# Designing a minibinder against a chemotaxis methylesterase

The target is the chemotaxis response regulator protein-glutamate methylesterase of Sideroxyarcus emersonii.

Target sequence: MATKEILVVDDEVGIRELLSEILFDEGYRIHLAENAEQARKFRANHAPDLVLLDIWMPDTDGLTLLKEWVEQKLLTMPVIMMSGHGTIETAMEAMRIGASDFLEKPIALQKLLATVAKAIQQGVPAAVPVQHQPEAAQAESNKDGCIQTSLPLDLPLREAREHFDSLYFNYQMKKENGNISRIAEKAGIERTHLYRKLKQLGIKPLKKGSGEHQ

Starting binder: SRRRRFMRYLRRAIAAYDRGPDDFMRFLRERGELDEVWRRTYVLFKDGDARAAAQIFRRVLRRLEREEQ

Here is the predicted structure of the unmutated complex.
């Protein structure tokens, strides 16, 4: 069985070293970067199986680095974001860009290990990962348009609404096969409004309706 | 430096563990009340086995000491 390789990007030496040792004990091969420049150099020559990426770094923040990797088509592995001052808005932005998960510091050991194992088991997406793909896409019980999910109600209203909006429109995109006119009708909004909302949520339309009924 | 501060932290935590696992956890907790980095370290290990955490601390310290040569 091939040893999985993890890149840890964190500017705090204590956290970086402790995470490295913890993950080594779990059987992973660990590579370290203390800033975005070292992470760029590593990714230019290697494709790890997972990246743990701190958001707040002195040279380039982790969200910016994640965006760079998306734009350069180098986001070919799961990336878990880590933040010590994260808000739900920051977590949602990371997931919108393409992160596989988000860990708020301080991180408990069991949560760290479970999140890493889950991300590695899910593997490299064939395309840009859509973190907002509804779990209901695989659920047997969503025939009546209902899904079981957890919403973070401790968030400010705007942020909690964005969570719901992502779940809702990803579900509708799949159910209606990307038919924008049908989705807009079901959502009770105009097509122009829907395009704007989908762009805001980072959800790409599957097709433009050319050659198909709208 | 932050590296040397971290190495001193590790040495003190290991010394606390030599007095007992309860002293180790108390050291981590009390230092975590003073500094955000040490709070993160405390939370990482607070629900785990103190012996295993101390072994991790010893291995990290040994590696960092070799790198200082």

All structures and binding outcomes here are computed; nothing was measured.

## Variant 1

Is I56T+V60K in the binder favourable or unfavourable for binding?

Prediction: Strongly unfavourable. In the starting design, which remains the incumbent, both residues lie on helix 4 against target E21, and V60 also meets E17. Polar replacements may spoil this fit, but the variant has no reliable pose to inspect.

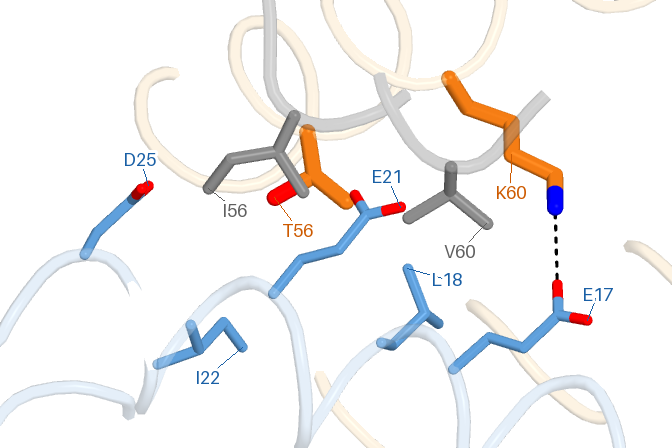
I56T+V60K near target E17, E21 and I22, with old side chains gray, new ones orange and target residues blue. These views use one predicted model apiece and draw its polar contacts as dashes; the discussion ignores those that don't recur across predictions.

## Variant 2

Could F6L+V60I cost the binder some of its grip?

Prediction: Yes, a great deal. In the incumbent, F6 on helix 1 covers target G14 and L18. Both substitutions stay hydrophobic, so shape may be the problem, though the pose is too uncertain to blame either.

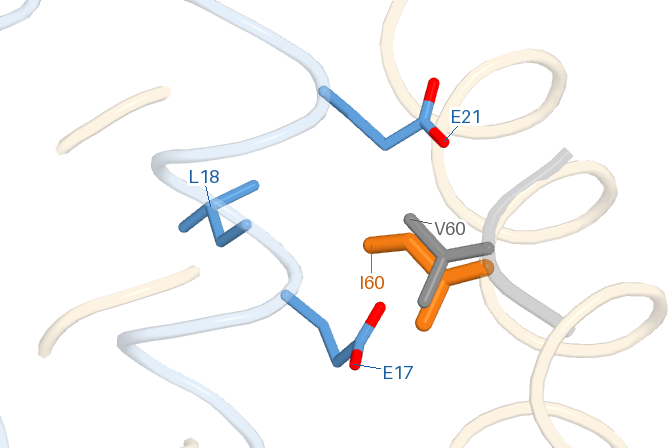
V60I beside target E17, L18 and E21.

## Variant 3

What is the verdict on R40Y?

Prediction: Beneficial. Position 40, on helix 3, touches target I15, K105 and P106 with either residue. Tyrosine probably helps by removing a positive charge next to K105. This variant becomes the incumbent.

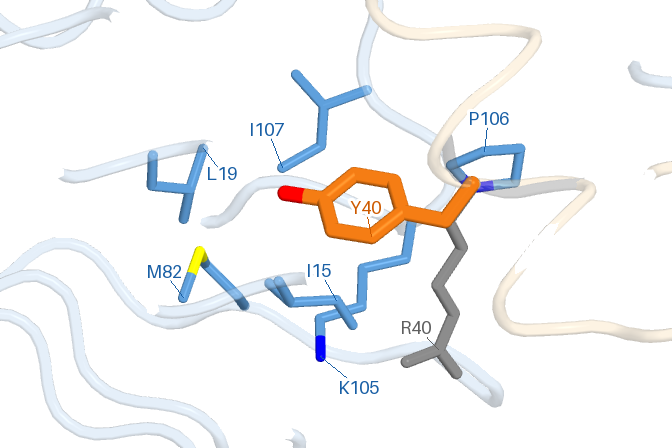
R40Y among target I15, K105 and P106, with the old binder laid onto the new pose.

## Variant 4

Does binding survive R2K+V60K intact?

Prediction: No, it weakens sharply. Binder R2 forms salt bridges with target D11 and E12, whereas lysine only grazes V13. K60 pairs with target E17 and E21, but binder R63 and L64 lose their hold on E17. The new bridges apparently cannot offset the losses, and the incumbent stays.

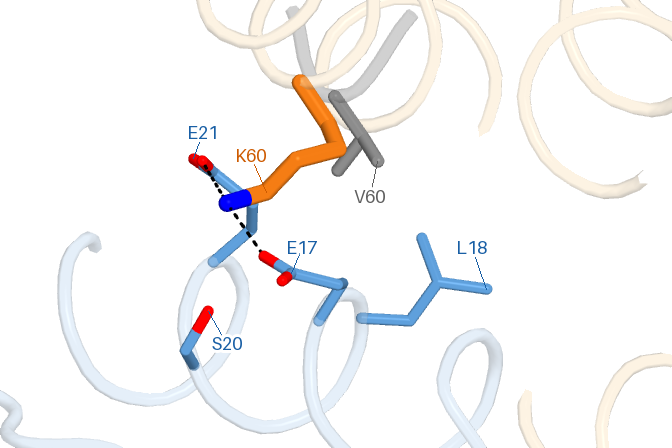
V60K beside target E17, S20 and E21.

## Variant 5

Does Q55E improve or worsen binding?

Prediction: Neither; it looks neutral. This helix 4 position makes no lasting target contact as glutamine or glutamate, which may explain why the added charge matters little. The substitution is not kept.

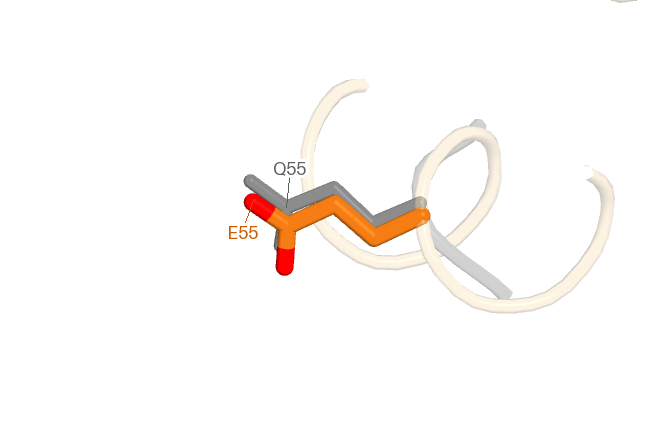
Q55E, with no target residue close enough to draw.

## Variant 6

Is L44E+R63K favourable or unfavourable?

Prediction: Unfavourable. Binder L44 rests against target L19 and I22. Glutamate leaves that hydrophobic patch for P106, keeping the backbone hydrogen bond to L109 and adding one to I107 as the pose shifts. K63 retains arginine's salt bridge to target E17 but loses the one to E21. Either loss could matter, and neither substitution is kept.

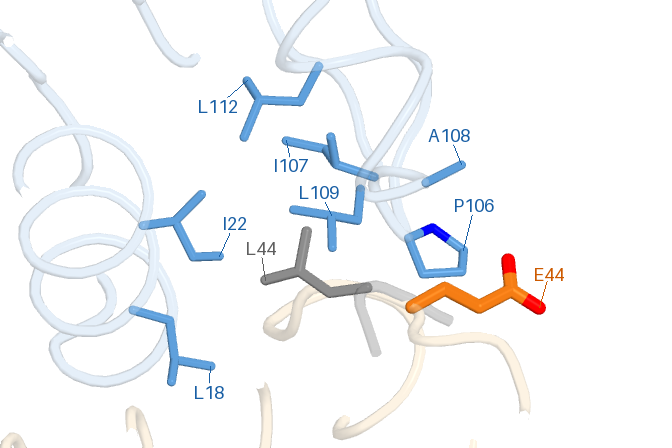
L44E near target I22, P106, I107 and L109.

## Variant 7

Could E33K+R59L loosen the binder's grip?

Prediction: Yes, severely. Position 33, on helix 2, has no stable target contact either way. Binder R59 bridges to target E21 and D25, while leucine merely brushes E21. The lost charge pairing is the likelier cause, though untested alone here. The incumbent stands.

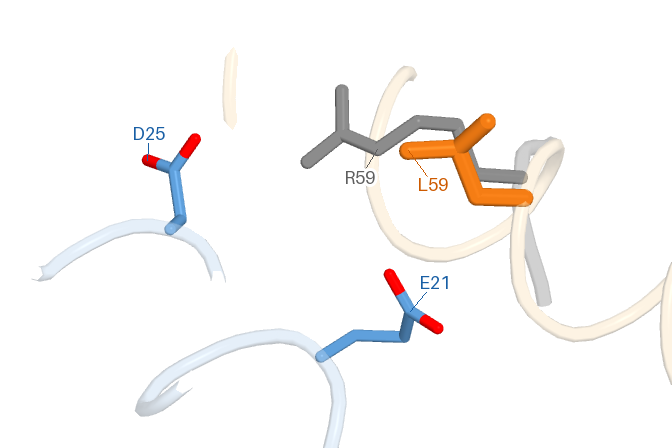
R59L near target E21 and D25.

## Variant 8

What is the verdict on L34Q+Y40Q?

Prediction: Beneficial. Binder Q40 keeps tyrosine's contacts with target I15 and P106, leaves K105, and reaches I107, hydrogen-bonding to its backbone. That bond is a plausible source of the gain, although L34Q, off the interface on helix 2, may contribute. Both substitutions enter the new incumbent.

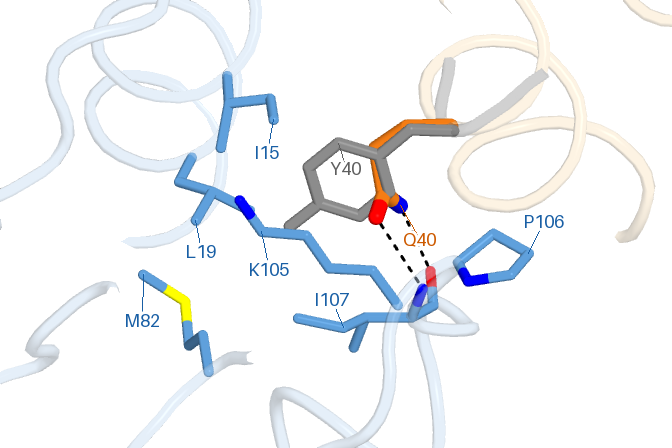
Y40Q among target I15, K105, P106 and I107.

## Variant 9

Does binding survive R39F+I56N intact?

Prediction: No, it weakens. Binder position 39 still touches target P106, and 56 still touches E21, so the contacts offer no clear explanation. Asparagine may cover the glutamate's carbon chain less well than isoleucine does. The pair is dropped.

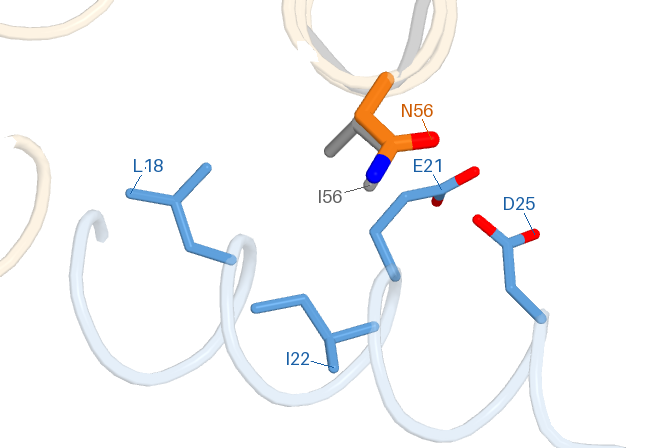
I56N near target L18, E21 and I22.

## Variant 10

Does R8A+Q40Y improve or worsen binding?

Prediction: It worsens it. Binder position 8 makes no sustained target contact. Y40 touches target I15, K105, P106 and I107 but lacks the hydrogen bond to I107's backbone. This supports a role for that bond, though R8A clouds the comparison. The incumbent keeps R8 and Q40.

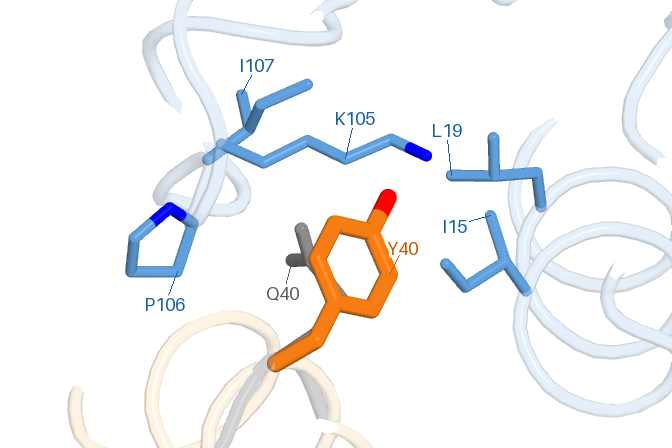
Q40Y among target I15, K105, P106 and I107.

## Variant 11

Is F45Y+R59K favourable or unfavourable?

Prediction: Strongly unfavourable. Binder F45, on helix 3, sits against target L18 and I22, which tyrosine hardly reaches. K59 keeps the salt bridge to target D25 but touches E21 without bridging. Both sites lose something, so this variant alone cannot divide the blame. It is discarded.

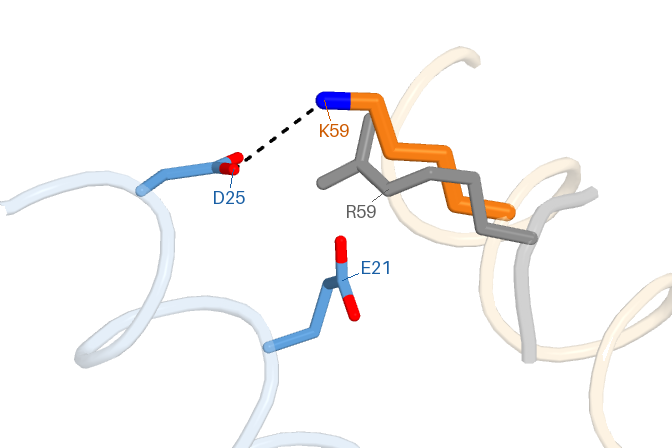
R59K near target E21 and D25.

## Variant 12

Could R59K alone cost the binder some grip?

Prediction: No, the grip stays about the same. Here lysine bridges to both target E21 and D25, as arginine does, suggesting that either positive side chain serves. The incumbent retains R59.

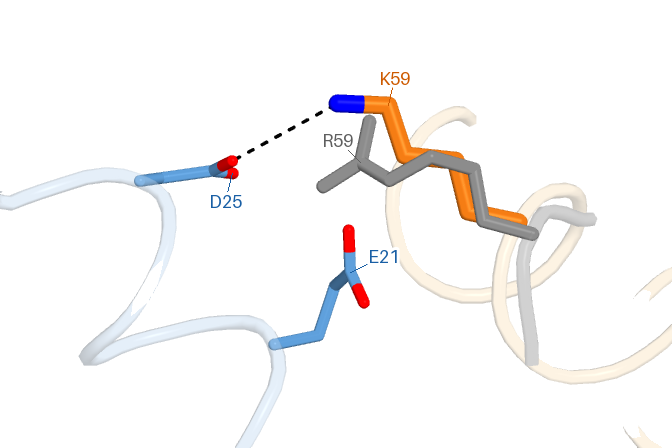
R59K beside target E21 and D25.

## Variant 13

What is the verdict on R59Y?

Prediction: Detrimental. Tyrosine leans against target E21, but both salt bridges vanish. Taken with the lysine and leucine variants, this suggests that binder position 59 needs positive charge more than bulk. R59 stays.

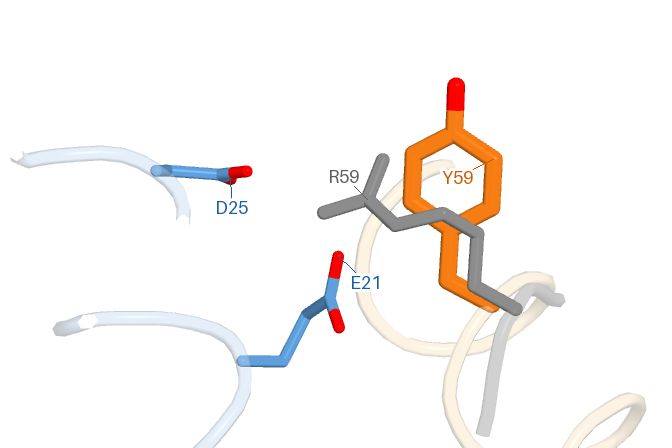
R59Y near target E21 and D25.

## Variant 14

Does binding survive F45Y alone intact?

Prediction: No, it weakens. Tyrosine keeps contact with target I22 but loses L18, perhaps because its hydroxyl suits this nonpolar patch poorly. F45Y thus probably explains part of the larger drop in variant 11. F45 stays.

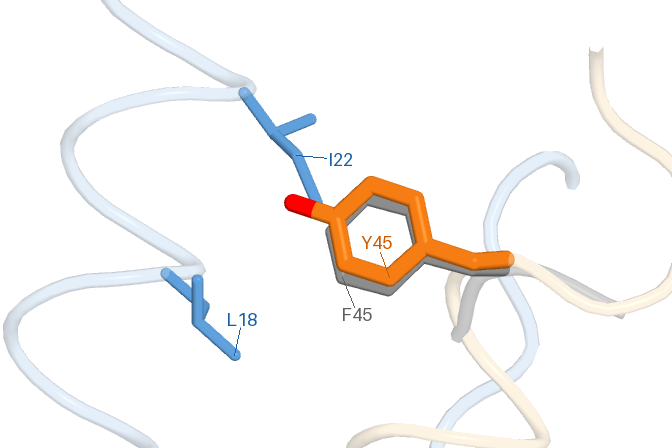
F45Y near target L18 and I22.

## Variant 15

Does Y9N+E67A improve or worsen binding?

Prediction: It improves it. Neither binder position, on helices 1 and 4, touches the target consistently before or after. Elsewhere, binder V37 gains contact with target E12 and R63 fits closer against E21, while F6 loses V13. The effect seems indirect, and the contacts do not reveal which substitution is responsible. Both join the incumbent.

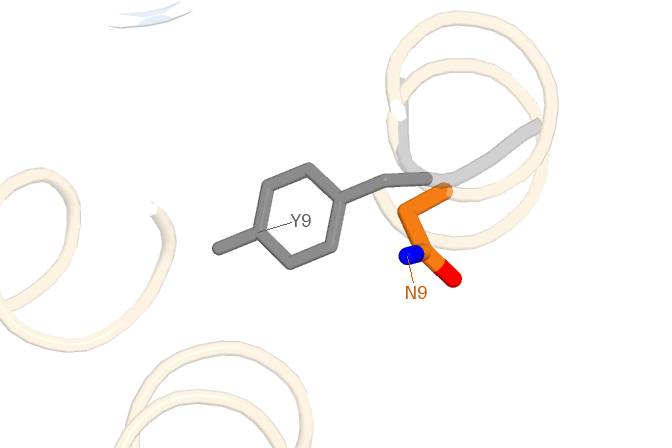
Y9N, with no target residue close enough to draw.

## Variant 16

Is V37H+F57L favourable or unfavourable?

Prediction: Unfavourable. Binder V37, on helix 3, touches target E12 and G14; histidine hydrogen-bonds to E12 but gives up G14. Replacing binder F57 with the smaller leucine nearly removes its contact with target L18, and binder F6 loses L18 too. Poorer hydrophobic coverage may outweigh the new bond. The incumbent holds.

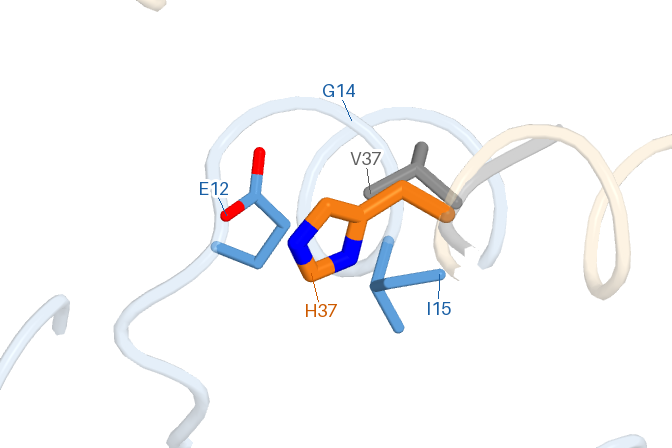
V37H beside target E12, G14 and I15.

## The final design

Variant 15 is the best overall, carrying Y9N+L34Q+R40Q+E67A relative to the start. It is predicted to bind far better than the starting design, with a confidently modelled interface.

Final binder: SRRRRFMRNLRRAIAAYDRGPDDFMRFLRERGEQDEVWRQTYVLFKDGDARAAAQIFRRVLRRLERAEQ

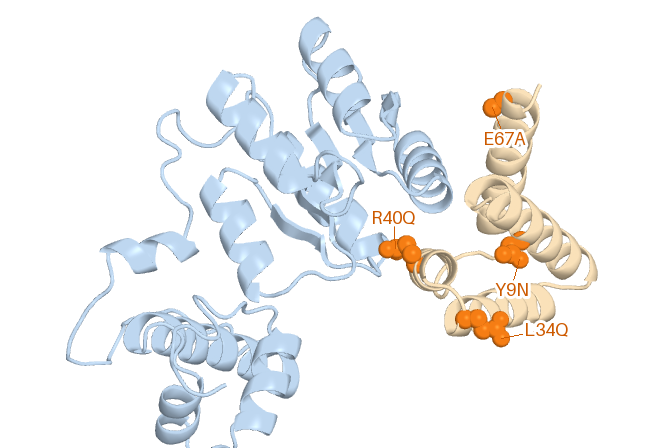
The whole final complex, with the target pale blue, the binder pale orange and side chains that differ from the start as orange spheres.

## What this target wants

The predictions favour hydrophobic cover for target L18 and I22, supplied chiefly by binder F6, F57, L44 and F45, with T41 alongside. Even F45Y is unfavourable by itself, and variants with leucine at 6 or 57, or glutamate at 44, also fare worse, though each carries a second substitution.

Along target E17, E21 and D25, the predictions favour positive charge on binder helix 4: arginine or lysine at 59, with R63 retained. Nonpolar I56, V60 and L64 lie against the two glutamates. Every variant altering 56 or 60 loses ground, although neither is changed alone. Near target E12, the best design keeps R2 for a salt bridge and V37 for close contact.

At the target's K105–A108 loop, flanked by binder R39 and V43, the predictions favour an uncharged residue at 40. Glutamine, which can hydrogen-bond to the I107 backbone, appears best of those tried.

The modelled results argue against positive charge at 40, uncharged residues at 59, and more polar or smaller side chains over the hydrophobic patch.